Target, an F-box domain-containing protein from Bdelloidea: MKNRISISSKLETFPNEIFFEIFDRLLPSDLYQAFYGLNIRLNTILNDSRMRFRDNISSFNSKEFHLYIQNILPQILNRLVSFTFGTYDTDEYQQASCFLHTYSIDLTHFQHLRTLVIIKMTISDVPIIQSAVIRLIHLVNLRLSVDSNDVGRLSVVNITNDLLLGSRLKHVKMDMCARIVFENINQISNIEQLSIVWCQLQELTHLLQYTPQLYTLKATISGLNDSQNWIESFPINFTQQYNLRLRSLKLVIDSILFDHLLLFLQQLTELRSLWLLLNHYEYMNVDKWENLFKSSLVKLDQLDLTIALMKPILPVQTILFSTPSLICEKFNTKFWFDRGWCAKLHEYDHCIRLIVLNNMISTIKRLKRQ

Starting design, a 63-residue minibinder: GKPKLSRENYIRLNRLFIRMLQREINYDAAGHGDDKLYEDYKKAYKKAKDFKKFLEDEYEIVD

Co-folded model of the target and the binder:
Amino acid sequence: MKNRISISSKLETFPNEIFFEIFDRLLPSDLYQAFYGLNIRLNTILNDSRMRFRDNISSFNSKEFHLYIQNILPQILNRLVSFTFGTYDTDEYQQASCFLHTYSIDLTHFQHLRTLVIIKMTISDVPIIQSAVIRLIHLVNLRLSVDSNDVGRLSVVNITNDLLLGSRLKHVKMDMCARIVFENINQISNIEQLSIVWCQLQELTHLLQYTPQLYTLKATISGLNDSQNWIESFPINFTQQYNLRLRSLKLVIDSILFDHLLLFLQQLTELRSLWLLLNHYEYMNVDKWENLFKSSLVKLDQLDLTIALMKPILPVQTILFSTPSLICEKFNTKFWFDRGWCAKLHEYDHCIRLIVLNNMISTIKRLKRQ
Amino acid sequence: GKPKLSRENYIRLNRLFIRMLQREINYDAAGHGDDKLYEDYKKAYKKAKDFKKFLEDEYEIVD
Repeated sequence: MKNRISISSKLETFPNEIFFEIFDRLLPSDLYQAFYGLNIRLNTILNDSRMRFRDNISSFNSKEFHLYIQNILPQILNRLVSFTFGTYDTDEYQQASCFLHTYSIDLTHFQHLRTLVIIKMTISDVPIIQSAVIRLIHLVNLRLSVDSNDVGRLSVVNITNDLLLGSRLKHVKMDMCARIVFENINQISNIEQLSIVWCQLQELTHLLQYTPQLYTLKATISGLNDSQNWIESFPINFTQQYNLRLRSLKLVIDSILFDHLLLFLQQLTELRSLWLLLNHYEYMNVDKWENLFKSSLVKLDQLDLTIALMKPILPVQTILFSTPSLICEKFNTKFWFDRGWCAKLHEYDHCIRLIVLNNMISTIKRLKRQ
Repeated sequence: GKPKLSRENYIRLNRLFIRMLQREINYDAAGHGDDKLYEDYKKAYKKAKDFKKFLEDEYEIVD
């Protein structure tokens, strides 16, 4: 106590600008524990409404989390501009659910929040986040992670317009190991980047009609556990598809008919960059790719195409394995060379991969990954 | 004899395979230094491998 008072007296000789520089380099929990309560001037500086905080509590254990919620967060929550909570530790209690349900922290009190990251939340937490996002008027970046990790049966998460309608919201990433269903999407969203996991291609095409500012899209298109969800005809007529700003597309495809994928892709005529991970022999039809690139994706210049075939479980793969070099050479004709693309066949322990990349960019990518 | 491989089980195996590939790509993109990403990949690899072995033991699969 006496040493803190003596240190406080010496600290008061510094101008406020020095304190702002010192405080900017400390975590909020350390800053408040070290300096809060030393004297009136320091408390005034710490409580200045112009101070902004960025915090990440995802590494906190249960005790640290409890103390933070009770002693630190109430002092700073209306000045947080970036906040990350939740934990990846599967043996810990669910920090995100504890935050949202046990302590019932109202996210709308984060009046200046621009970035929100929530790690390993539960599916039951999603409605809370959806209801809060539209009221977080400064929010620009939203990242949600849900760990419902039953790979054989995907849990379903219903996403409504509310998640996408934040007035300044630009970047949404939903790393949800769950099937995403978009319900009642009928209002325009201004998002520019979207990353989602495990939705149907039909639902994605509907969403795109309401995201005219979208520049970058990453999605995993989920396969069927229920034939009714995947038997429905893909709409051939996209008369409601407008010229999108979409320039960059990354798709992981799980059990979708190639013709349906082609109908979707052919609508994206402004696309500059295409990244695809595919897992079925039917995608090795070079003529269908050439038709797509020649007639529809005429502005495409960056291609990263991976067709990965799992070894030995599929009967059709036996036939393919007898001619892998011949198929690879069909992707290395003048058509592909003129566009700067080349194909290679790579063998891994559990799969064979046909990989098509830009000649110059593939070299640069390999050098960067070293 | 063994029953033929069901479409549902084939789809489950492909989904596990895709998740394994996504985890491998994530680990590679991070430069091979992220122990958490490596453990995520290892878990996905083991799940895919174990289910593949289960199908090979329980179903008649040609090649």

The site lay across target strands carrying V252, L277, A308, M310 and C351, with charged K218 and R353 and neighbouring loops around V151 and W198. Binder helix 1 supplied most of the starting interface, with a smaller share from helix 2. All structures and binding effects described here were predicted computationally, and none was measured. Each candidate was compared with the parent sequence, the best design at that point. Residues belong to the binder unless marked as the target's.

Candidate 1 was D28E, in helix 1, where the aspartate only grazed target R369. Predicted binding after D28E improved, and the substitution was kept. E28 formed a salt bridge with target R353, probably because the extra methylene gave the carboxylate enough reach. The gain came despite losses elsewhere, including the hydrogen bond from Q22 to target T220.

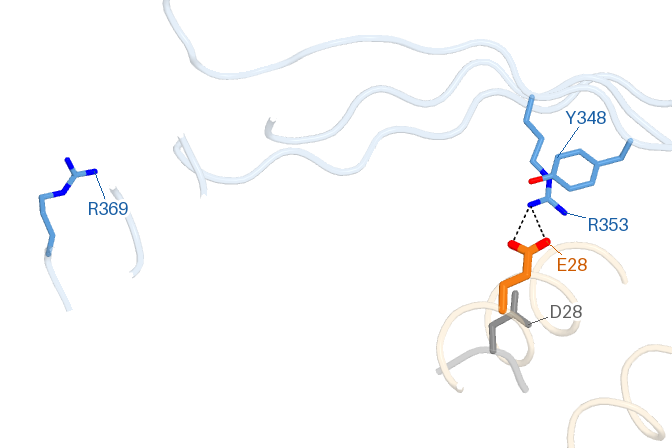
D28E with target Y348, R353 and R369, showing the old side chain in gray, the new one in orange and target residues in blue. Dashes in these pictures mark polar contacts in a single prediction; only those that persist from model to model count as bonds in the text.

Candidate 2 was Q22E, at a helix 1 glutamine that rested against target V252. The variant's computed affinity seemed about the same as that of the parent sequence, which was retained. E22 kept that packing and paired with target K218, while contacts shifted at I18 and R19. The cost of desolvating the charges may have offset the new salt bridge.

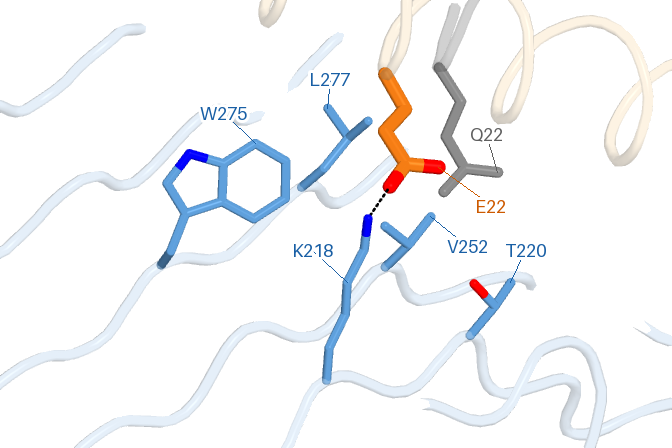
Q22E with target K218, T220 and V252.

Candidate 3, R19Y, replaced a helix 1 arginine lying against target V151. R19Y was predicted to be neutral for binding and was not adopted. The tyrosine met the same valine, suggesting that a ring and arginine's aliphatic stem served similarly there.

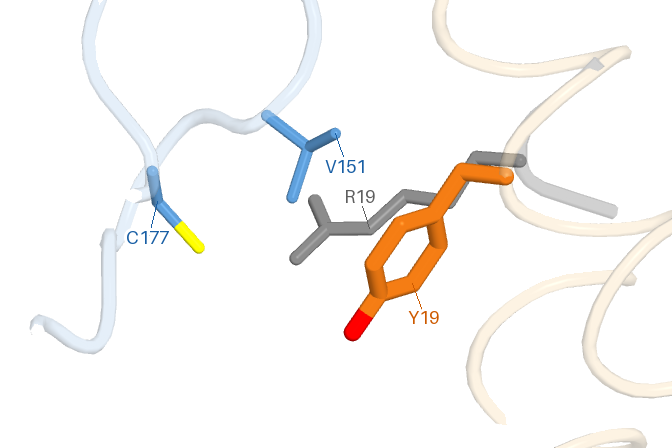
R19Y with target V151 and C177.

Candidate 4 combined Y10W/R19Y/Q22E/K36R. In helix 1, Y10 had brushed target H280, while R19 and Q22 lay against target V151 and V252, respectively. K36, in helix 2, had no steady partner. Modelled binding after these substitutions improved, and all four entered the parent sequence.

W10 now met target M310, Y19 covered target V151 and C177, E22 paired with target K218, and R36 leaned on target Y88. Because R19Y and Q22E had each been neutral alone, the added packing at positions 10 and 36 was a plausible source of the gain. The substitutions could also have acted jointly, so none could be credited individually.

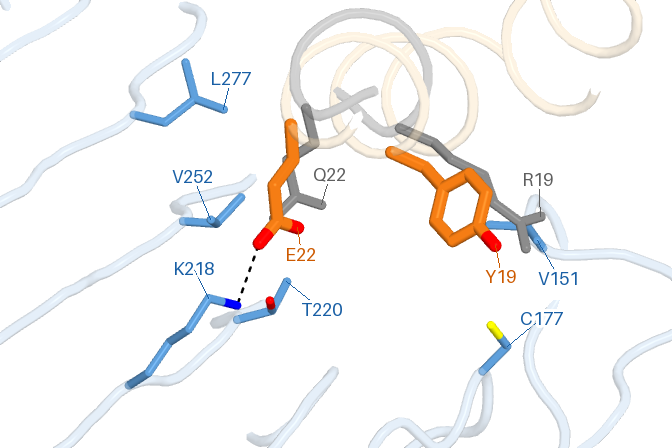
R19Y and Q22E with target V151, C177, K218 and V252.

Candidate 5 was L21Y, at a helix 1 leucine packed against target L277 and R353. Its predicted affinity was far lower than that of the parent sequence, and it was dropped. The variant could not be placed reliably on the target. The phenol ring may have been too bulky for this central position.

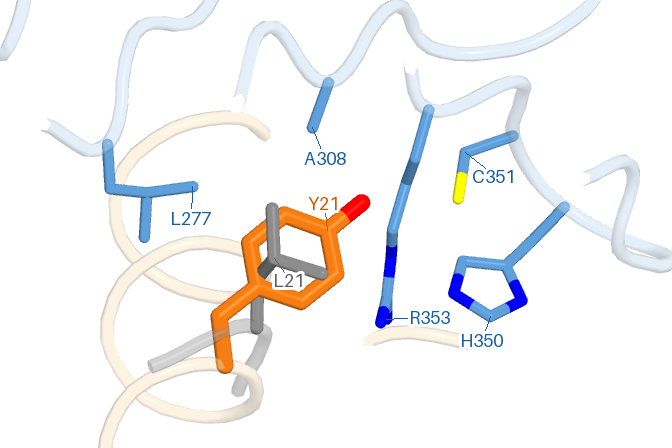
L21Y with target L277, A308, C351 and R353.

Candidate 6, E22D, shortened the side chain that paired with target K218 and touched target V252. E22D was computed to be unfavorable for binding and was discarded. D22 preserved both interactions, but among other shifts, E28 lost its salt bridge to target R353. The shorter acid may have repositioned the helix in reaching the lysine.

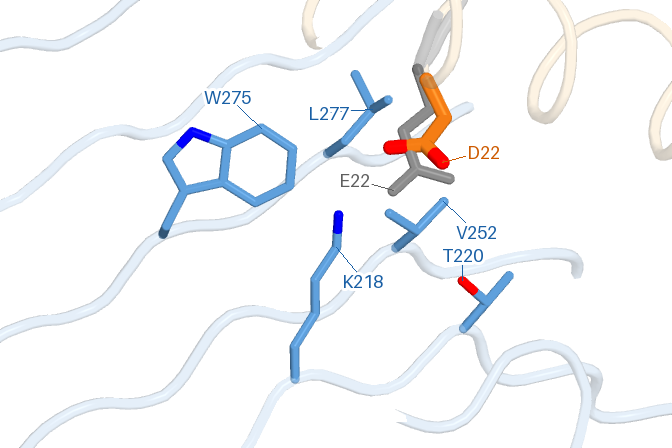
E22D with target K218, T220 and V252.

Candidate 7 was R36Y, at the helix 2 arginine resting on target Y88. Expected binding after R36Y was sharply reduced, so arginine stayed. No dependable binding geometry emerged, leaving only the inference that an aromatic ring could not replace the flexible, positive side chain.

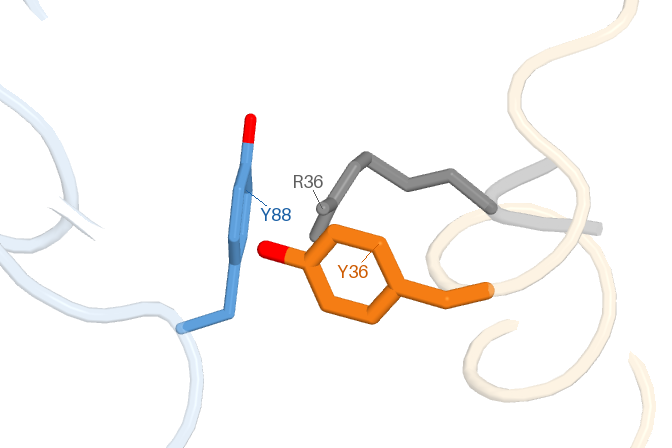
R36Y laid onto the pose of the parent sequence, beside target Y88.

Candidate 8, R36E, put an acid in place of the same arginine next to target Y88. The variant's modelled affinity fell far below that of the parent sequence, and it was set aside. Its placement was also uncertain. Both tyrosine and glutamate removed a positive charge, which may have mattered, although no salt bridge had been seen there.

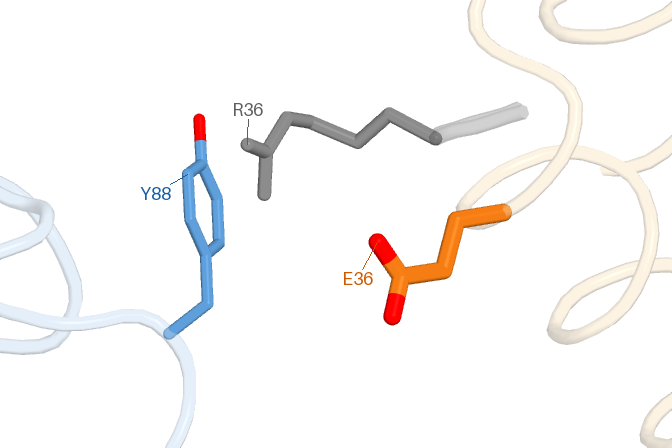
R36E laid onto the pose of the parent sequence, beside target Y88.

Candidate 9 was I18F, at a helix 1 isoleucine nestled among target W198, V252, L277 and N279. I18F was predicted to be strongly unfavorable for binding and was rejected. The ring reached target D254 and L278 but left target W198, and both R15 and E22 lost packing. It probably crowded the site and displaced its neighbours.

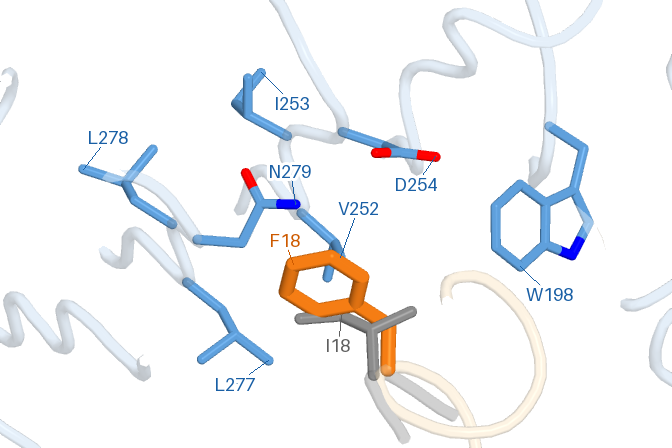
I18F with target W198, V252, D254, L277 and N279.

Candidate 10, L21I, changed the leucine lying against target L277 and R353. Computed binding after L21I improved, and isoleucine was carried forward. I21 packed against target L277, A308 and C351, while F17 gained target N279 and L309, and Y45 gained target H350. A side chain of equal size, branched nearer the backbone, apparently let the helix settle where tyrosine had not fitted.

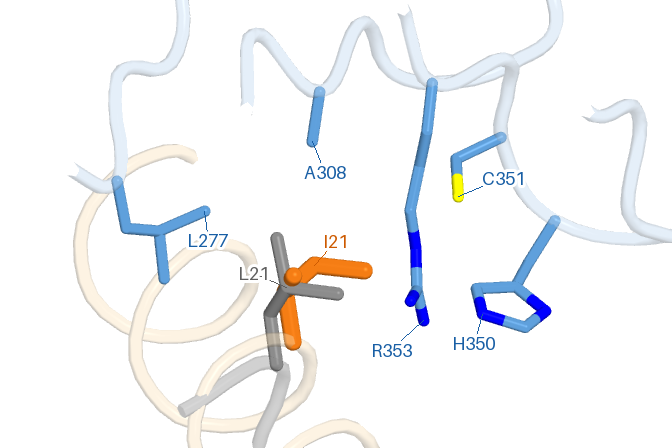
L21I with target L277, A308, C351 and R353.

Candidate 11 was A48Y, at a helix 2 alanine with no consistent target contact. The variant's predicted affinity was higher than that of the parent sequence, which it replaced. Y48 reached target M310, and I25 picked up target T306. The ring likely filled a gap that alanine could not span, against a methionine well suited to aromatic packing.

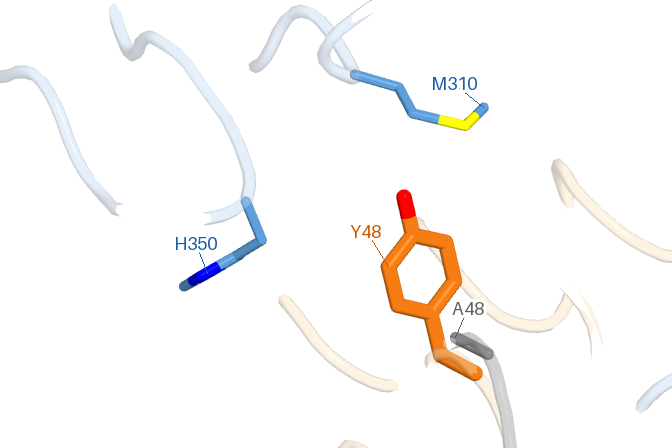
A48Y with target M310 and H350.

Candidate 12 was Y27W, at a helix 1 tyrosine that did not steadily engage the target. Y27W was neutral for modelled binding and was left out. Y19 gained packing against target W198, but the tryptophan itself found no partner, which probably explained the result.

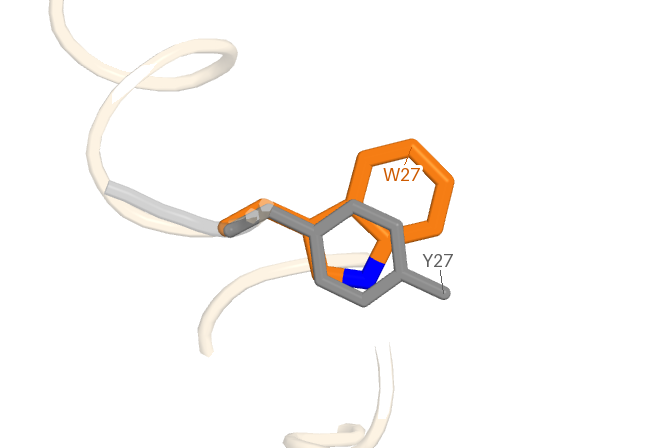
Y27W, with no target residue close enough to draw.

Candidate 13 was F51Y, at a helix 2 phenylalanine outside the interface. Predicted binding after F51Y appeared unchanged, and the parent sequence stood. The added hydroxyl presumably had nothing on the target within reach.

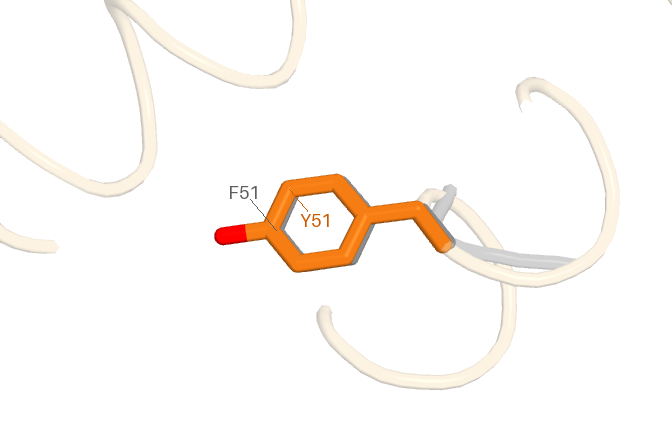
F51Y, with no target residue in drawing range.

Candidate 14, E58N, removed a helix 2 charge that had no regular target partner. Its computed affinity seemed to match that of the parent sequence, and glutamate was retained. N58 also stayed clear of the target, and the loss of packing between R15 and target L154 had no evident cost.

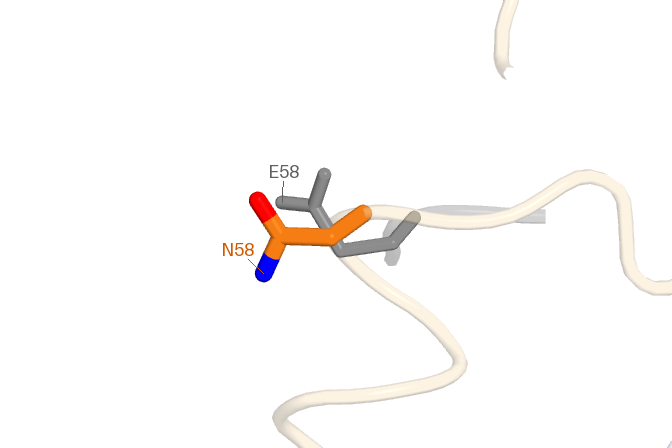
E58N, with no target residue near enough to show.

Candidate 15 combined R7V/F17V/I18Q/R36L. R7 and R36 had only skimmed target L224 and Y88, respectively. In the middle of helix 1, F17 had packed against target N279, A308, L309, M310 and C351, and I18 against target V252, L277 and N279. The set was predicted to be highly unfavorable for binding and was discarded. No trustworthy complex was obtained. Shrinking F17 and making I18 polar plausibly undermined the hydrophobic core, but the effects could not be separated from the loss of the arginines.

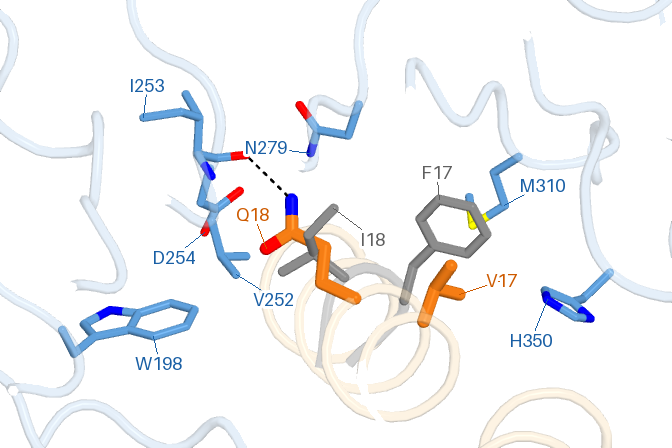
F17V and I18Q with target W198, V252, N279 and M310.

Candidate 16 was R7M, early in helix 1, where arginine made glancing contact with target L224. Expected binding after R7M was essentially unchanged, and the parent sequence was kept. M7 made no lasting contact, suggesting that this position contributed little.

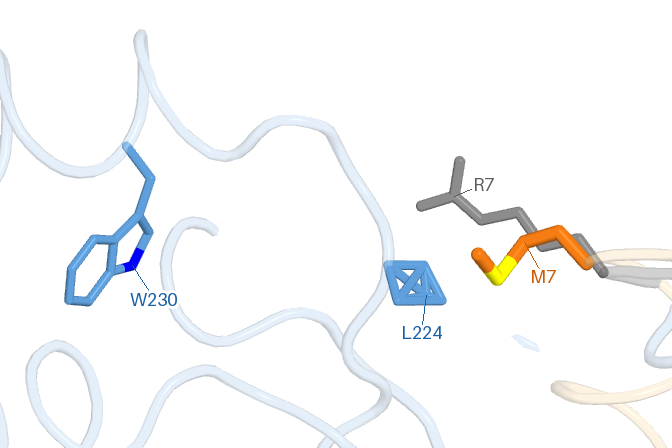
R7M with target L224 and W230.

The best design carried Y10W/R19Y/L21I/Q22E/D28E/K36R/A48Y. Its interface was confidently modelled, and it was predicted to bind far better than the starting design.

Final sequence: GKPKLSRENWIRLNRLFIYMIEREINYEAAGHGDDRLYEDYKKAYKKYKDFKKFLEDEYEIVD

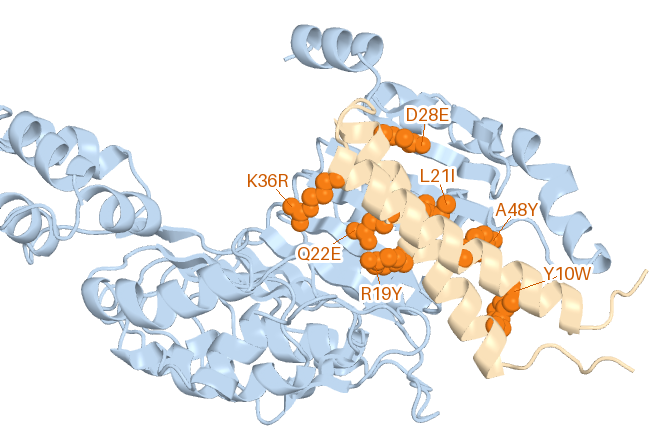
The final complex, with the target in pale blue, the binder in pale orange and side chains that differ from the start as orange spheres.

Overall, the predictions favored a hydrophobic face on helix 1, with F17, I18 and I21 covering target V252, L277, A308, M310 and C351. Isoleucine was the best residue tried at both 18 and 21. Beside that core, the favored design used glutamates to reach basic residues, with E22 meeting target K218, and E24 and E28 meeting target R353, although glutamine had served about as well at 22. From helix 2, tyrosine at 48 usefully extended the packing onto target M310.

W10, Y19 and R36 gave a gain only as part of a group, and neither W10 nor R36 held a steady contact in the final model. Positions 7, 27, 51 and 58 tolerated the single substitutions tried. The predictions argued against aromatic rings at 18 or 21, the shorter aspartate at 22 or 28, and tyrosine or glutamate in place of R36.